A helical minibinder against a prolyl-tRNA synthetase associated domain

The target is a prolyl-tRNA synthetase associated domain-containing protein from Oceanospirillales. Its site combines a helix, an adjoining strand and nearby loops, which a 71-residue binder meets with two helices. Every structure and binding outcome here is computed rather than measured.

Target sequence: MRLDTPPVPSAERVCSDELINLLKLLQPSIRYRHHEPVFTCEQADRHAAGLAGVAAKNLLLKERKGQRYFLLCTDPSQRVDLKGLAALLGCSRLSMASAEELSLLLGTEAGALSLLSLLNDPGHRVEAIVEASLESVPRIQCHPLSNRCTMDVDTQVLWQLLDQRGHIVRWLALP

Starting binder: MSEIEEELAELEWRLRRLERRMKDYIREAASGKLSERQRRSYFRAFRVRLKEFIRELVLKAKERRGDERER

In silico complex, binder last:
């Protein structure tokens, strides 16, 4: 049973190939790697060789008492203070969303979660929270709905793409 | 539950989420911490989401007029 009364997901979810092609159109010089499936952060590090974009850690978080979900994108070396984050966001205690929730909300799996996953959230059920230092970096390494591909997405392209899809990114100094 | 009740529930949740984003905008603007990029992002998203609501209402109205004529 779901935690709220979410709408039926759109039948027109974006697949990985469509997203990759869209990014190539928006950023013709985009650099990317196809690689073996990534299931852990350590595997992701090995496959990012040759990409200059900033690595990021992406977590899908849920409010323990409530119906809010958050995609947190932050520095992979930084420990995440969920209690401090919940206070900053004005919500109840946060926890990791389940694999089922990743699939239902964003059509994705662990290892393939990135800000690009928000393109599979046409109902805007997930709020995007990005660590403030990432706002001005030139490029961020993102998975295009696949744990077999990593793309160096220009942040200008990334923010504009999310805006055009009705998503609002909040850049916050994380506690 | 009828299809209408499901549609109303979906609409209610989407509006509630948009309302929360509008409140976020208001609080941030009042605090003086709202950058120009963030302001543009809020208003672009508001426009996109409102257009989507209107488009869906128009489509639903057309479907219902078709159903009524089949009676």
């Amino acid at each position: 049973m779901r935690l709220d009364t979410p709408p039926v997901p759109s039948a027109e979810r974006v697949c990985s190939d469509e997203l990759i092609n869209l990014l190539k159109l928006l950023q013709p010089s985009i650099r990317y790697r196809h690689h073996e499936p990534v299931f852990t952060c350590e595997q992701a590090d090995r496959h990012a060789a040759g990409l200059a974009g900033v690595a990021a850690k992406n977590l899908l978080l849920k409010e323990r008492k409530g119906q809010r979900y958050f995609l947190l994108c932050t520095d992979p070396s930084q420990r995440v203070d969920l209690k401090g984050l919940a206070a900053l966001l004005g919500c109840s205690r946060l926890s990791m969303a389940s694999a089922e929730e990743l699939s239902l909300l964003l059509g994705t799996e662990a290892g393939a979660l990135s800000l690009l996953s928000l393109l599979n959230d046409p109902g805007h059920r997930v709020e995007a929270i990005v660590e403030a230092s990432l706002e001005s970096v030139p490029r961020i390494q993102c998975h295009p709905l696949s744990n077999r591909c990593t793309m160096d997405v220009d942040t200008q392209v990334l923010w504009q793409l999310l805006d055009q899809r009705g998503h609002i990114v909040r850049w916050l100094a994380l506690p | 539950m009828s299809e209408i009740e499901e549609e109303l529930a979906e609409l209610e949740w989407r509006l509630r989420r948009l309302e929360r984003r509008m409140k976020d905008y208001i609080r941030e603007a009042a605090s003086g911490k709202l950058s120009e990029r963030q302001r543009r992002s809020y208003f672009r998203a508001f426009r996109v989401r409102l257009k989507e609501f209107i488009r869906e209402l128009v489509l639903k109205a057309k479907e219902r007029r078709g159903d009524e004529r089949e009676r």

Mutations are always in the binder, and each mutant is compared with the parent sequence, the best design so far.

Under arginine 16 to lysine, arginine 17 to proline and arginine 49 to glutamate, predicted binding is far worse. No reliable complex emerges. In the parent, Arg16 has no steady partner, but Arg17 hydrogen-bonds to the backbone of target Gly123 and His124, and Arg49 to that of target Gly166. Neither replacement can donate those bonds, and proline may also distort the first helix.

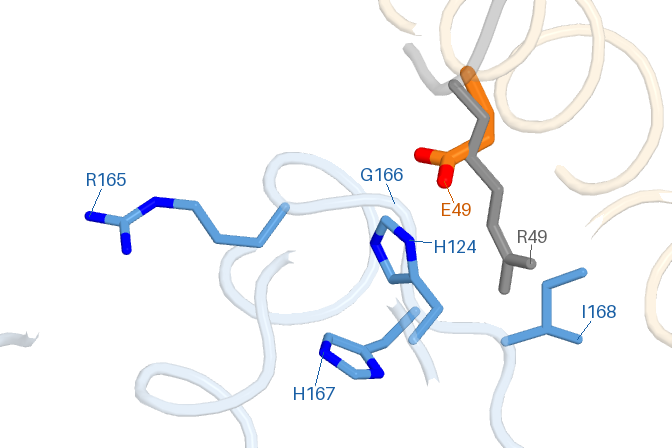
Arginine 49 to glutamate near target His124 and Gly166, with the old side chain gray, the new orange and target residues blue. Throughout, dashed lines are the polar contacts of just the one model drawn; only those that persist from model to model count as bonds in the text.

Against the parent sequence, arginine 17 to alanine, aspartate 24 to arginine and glutamate 28 to aspartate likely lose heavily on binding. The placement becomes uncertain. Binder Asp24 and Glu28 both form salt bridges with target Arg170, so arginine at 24 would turn attraction into repulsion, while alanine cannot replace Arg17's hydrogen bonds.

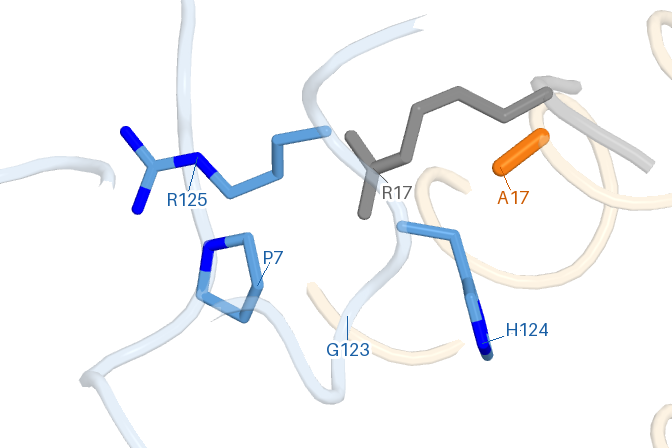
Arginine 17 to alanine near target Gly123, His124 and Arg125.

When it comes to arginine 17 to glutamine, arginine 44 to glutamate and arginine 49 to glutamate, predicted binding gets much worse. The model finds no convincing arrangement. Both backbone-binding arginines are gone, and position 44, which rests against target Asp163, now sets one acid beside another.

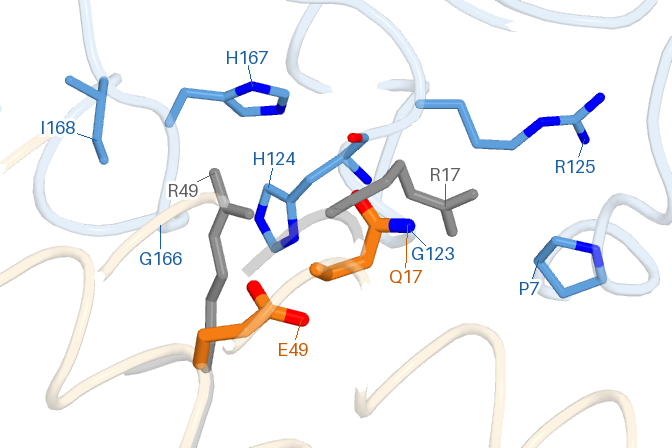
Arginine 49 to glutamate and arginine 17 to glutamine near target Gly123, His124 and Gly166.

Arginine 17 to lysine, arginine 44 to glutamate and phenylalanine 46 to tyrosine send expected binding sharply down. The docking is unresolved. Lysine keeps the charge but lacks arginine's broad hydrogen-bonding group, though the acid facing target Asp163 could equally be responsible. The parent's Phe46 only grazes target Ile168.

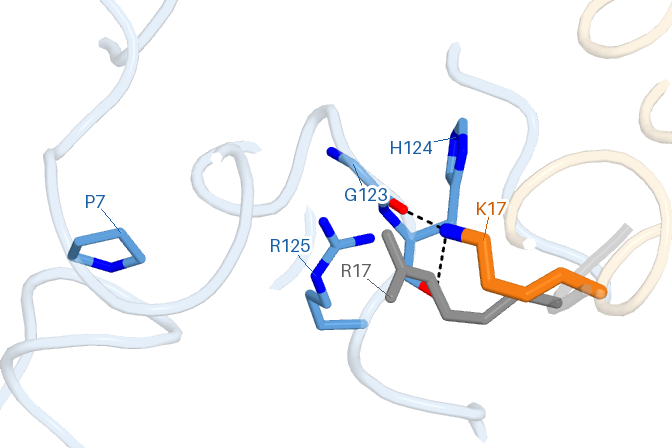
Arginine 17 to lysine near target Gly123, His124 and Arg125.

Relative to the parent, arginine 37 to asparagine, serine 41 to lysine and arginine 44 to tyrosine greatly weaken the predicted association. No dependable geometry results. Binder Arg37 pairs with target Glu135 and lies against Trp159 and Trp171, a reach asparagine probably lacks. Both Ser41's hydrogen bond and Arg44's contact with target Asp163 are also at stake.

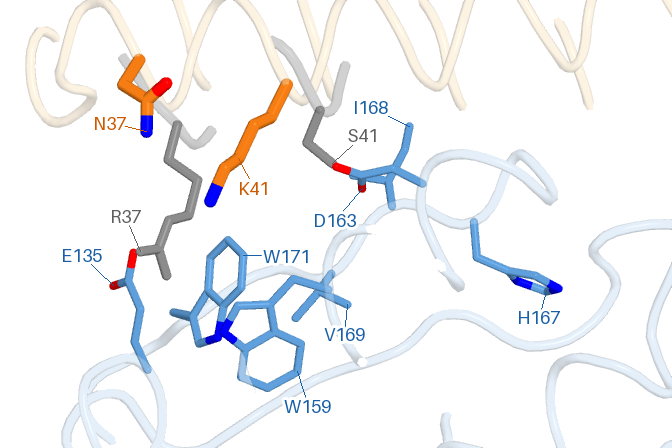
Serine 41 to lysine and arginine 37 to asparagine near target Glu135, Trp159 and Asp163.

Under glutamate 10 to lysine, arginine 20 to tryptophan and aspartate 24 to glutamate, modelled binding is far worse. The binder has no clear position. Its Glu10 was peripheral, but Arg20 lay against target Arg68, where a bulky ring may fit poorly, and the longer acid may shift the pairing with target Arg170.

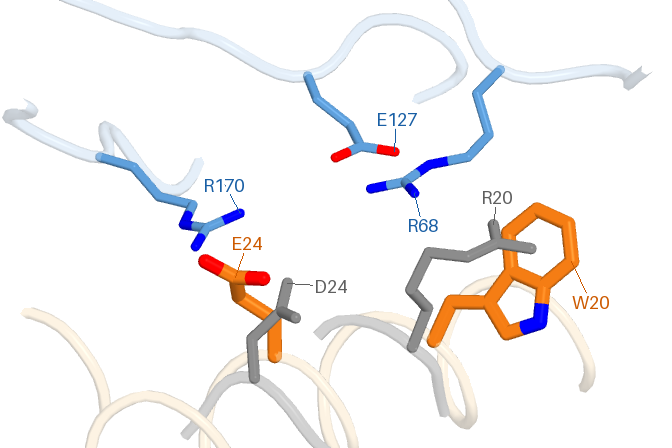
Arginine 20 to tryptophan and aspartate 24 to glutamate near target Arg68, Glu127 and Arg170.

Against the parent, arginine 16 to asparagine, serine 41 to valine and arginine 49 to valine likely lose by a wide margin. The complex is poorly defined. Valine favors helices only weakly, and its side chain cannot hydrogen-bond to target Asp163 or Gly166 as binder Ser41 and Arg49 did.

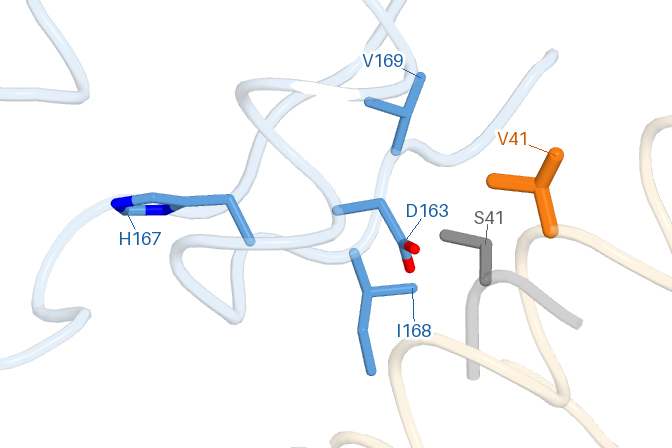
Serine 41 to valine near target Asp163, His167 and Val169.

With arginine 21 to glutamine, glutamate 28 to aspartate and serine 41 to histidine, predicted binding gets better. His41 keeps the hydrogen bond to target Asp163, adds one to the Val169 backbone, and fits against Val169 and Trp171. Gln21 gives up a salt bridge with target Glu127 but removes a positive charge near Arg68, while Asp28 still pairs with target Arg170. The polar ring is a plausible source of the gain, though it is not tested alone. This mutant becomes the parent.

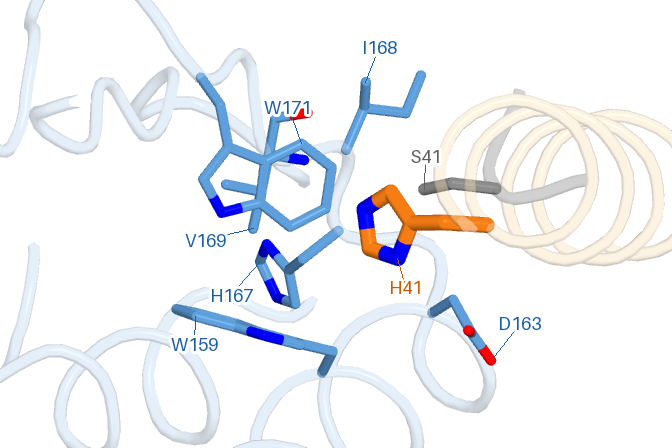
Serine 41 to histidine near target Asp163, Val169 and Trp171.

Lysine 33 to arginine, glutamine 38 to methionine and tyrosine 42 to methionine leave expected binding about flat. Met38 still covers target Glu135 and Trp171 but loses glutamine's hydrogen bond to Glu135. Met42 only brushes target Ile168, and Arg33 skims target Trp171. Small gains and losses may cancel, and the parent stays.

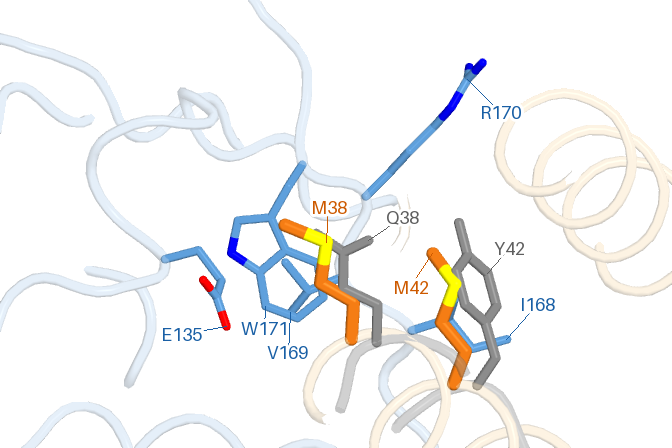
Glutamine 38 to methionine and tyrosine 42 to methionine near target Glu135, Ile168 and Trp171.

Relative to the parent, glutamine 21 to arginine, aspartate 24 to phenylalanine and alanine 45 to lysine severely weaken the modelled association. No trustworthy placement remains. Arg21 was tolerated in the starting binder, so suspicion falls on the lost acid facing target Arg170, and on lysine crowding the spot where Ala45 nestles against target Asp163, Gly166 and Ile168.

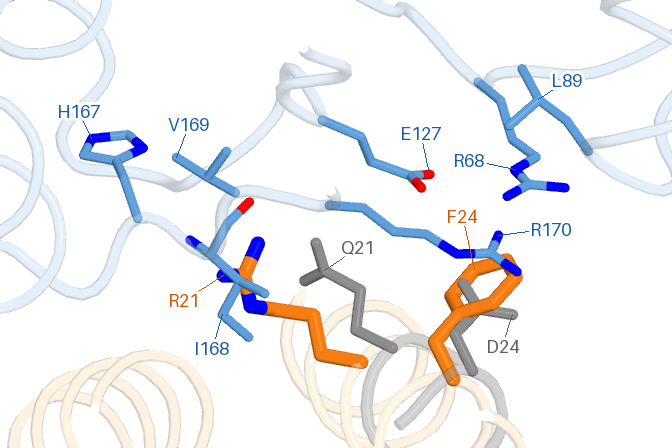
Aspartate 24 to phenylalanine and glutamine 21 to arginine near target Arg68, Glu127 and Arg170.

Under arginine 16 to histidine, glutamine 38 to aspartate and phenylalanine 46 to glutamine, predicted binding is much worse. The interface cannot be read reliably. Aspartate would put negative charge beside target Glu135, where neutral methionine was tolerated, and binder position 46 gives up an aromatic ring that touched target Ile168.

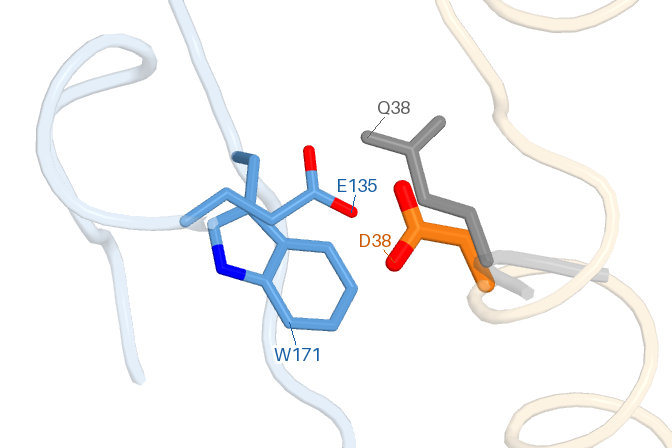
Glutamine 38 to aspartate near target Glu135 and Trp171.

Against the parent, tryptophan 13 to phenylalanine, glutamine 38 to alanine and tyrosine 42 to phenylalanine likely win on binding. Phe13 reaches target Met1 as well as Gln67, Ala38 keeps contact with target Trp171, and Phe42 stays on target Ile168. Binder Ser35 now hydrogen-bonds to target Glu135 in place of Gln38, and new salt bridges join binder Arg20 to Glu127 and binder Asp24 to Arg68. His41 loses its bond to target Asp163, and Phe46 leaves Ile168. The smaller side chains may let the helices settle better, and all three are carried forward.

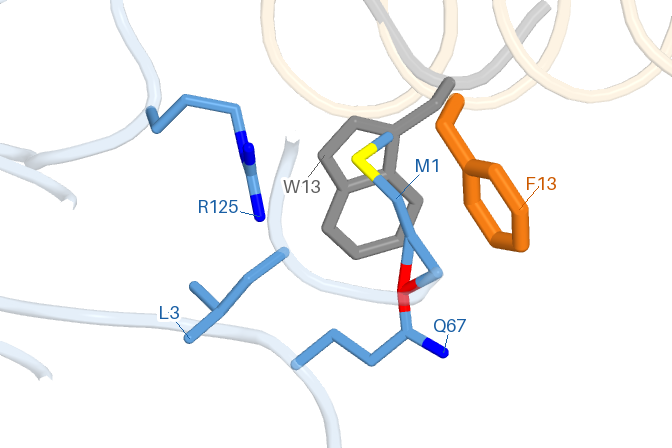
Tryptophan 13 to phenylalanine near target Met1 and Gln67.

When it comes to lysine 23 to arginine, aspartate 24 to glutamate and phenylalanine 42 to methionine, predicted binding gets worse. Position 23 stays off the interface, Glu24 keeps the bridges to target Arg68 and Arg170, and Met42 still meets target Ile168. Binder Arg44 loses a salt bridge with target Asp163, but the contacts do not clearly explain the decline.

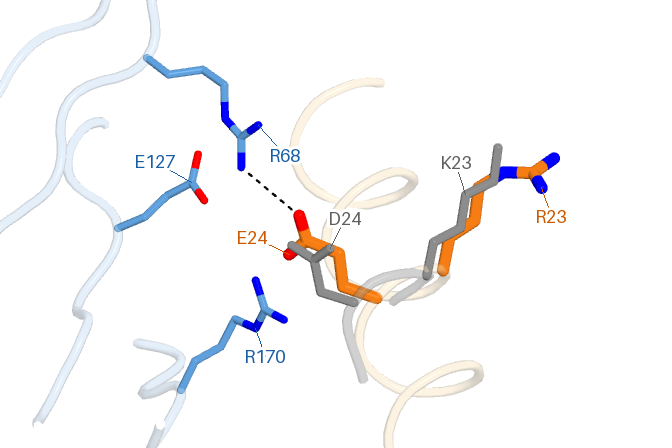
Aspartate 24 to glutamate and lysine 23 to arginine near target Arg68, Glu127 and Arg170.

Serine 2 to threonine, serine 35 to threonine and alanine 38 to methionine leave modelled binding roughly level. Position 2 has no steady contact. Thr35 loses the hydrogen bond to target Glu135, while Met38 adds contact there. The Asp24 and Arg44 bridges to target Arg68 and Asp163 also lapse, so neither seems essential. The parent is kept.

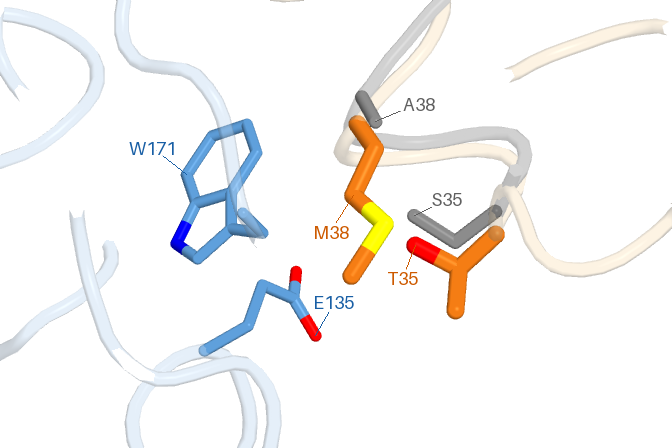
Alanine 38 to methionine and serine 35 to threonine near target Glu135 and Trp171.

Relative to the parent, aspartate 24 to glycine, aspartate 28 to isoleucine and arginine 37 to methionine drastically weaken the predicted association. No credible complex forms. Both acids facing target Arg170 disappear along with the charge that pairs with target Glu135, and glycine may loosen the helix.

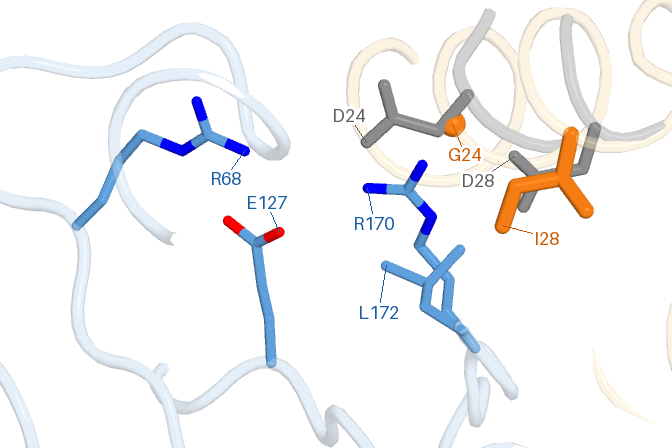
Aspartate 24 to glycine and aspartate 28 to isoleucine near target Arg68 and Arg170.

Under glutamate 6 to valine, serine 35 to aspartate and arginine 49 to glutamate, expected binding is far worse. The binder's orientation is undetermined. Its Glu6 was marginal, but Asp35 would face the like-charged target Glu135, and glutamate cannot reproduce Arg49's bonding to target His124 and the Gly166 backbone.

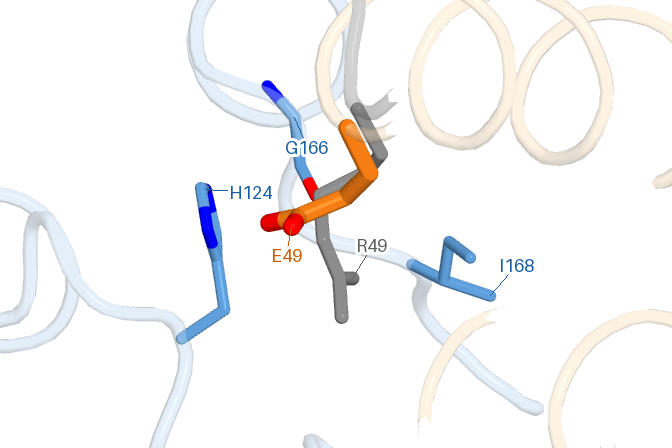
Arginine 49 to glutamate near target His124, Gly166 and Ile168.

The best design has a confidently predicted interface and differs from the start by Phe13, Gln21, Asp28, Ala38, His41 and Phe42.

Its sequence: MSEIEEELAELEFRLRRLERQMKDYIRDAASGKLSERARRHFFRAFRVRLKEFIRELVLKAKERRGDERER

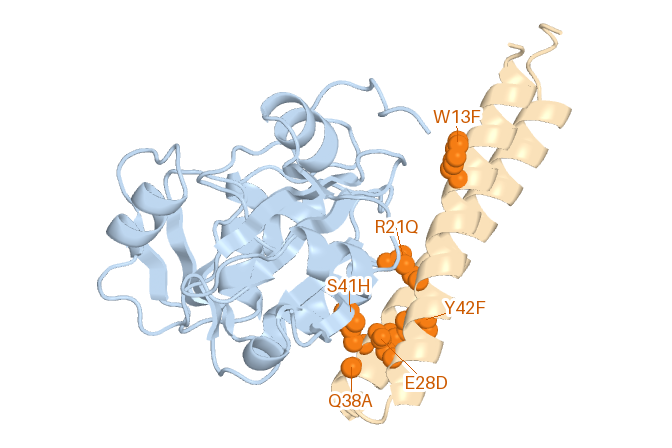
The final complex, with the target pale blue, the binder pale orange and side chains changed from the start as orange spheres.

Since mutations always come in groups, each position's role is an inference. The predictions favor arginines at binder positions 17 and 49 to grip the target backbone at Gly123, His124 and Gly166. They favor aspartates at 24 and 28 facing target Arg170, and arginines at 37 and 44 facing target Glu135 and Asp163. Between these, the target appears to suit histidine at 41, bonding to the backbone around Val169, with phenylalanine at 42 and a small alanine at 45 against Ile168. Phenylalanine at 13 and neutral glutamine at 21 accompany predicted gains, while 38 accepts alanine, glutamine or methionine beside target Trp171. The predictions disfavor acids at 35, 38, 44 and 49, bulk at 45, and any tested replacement of Arg17, Asp24, Arg37 or Arg49.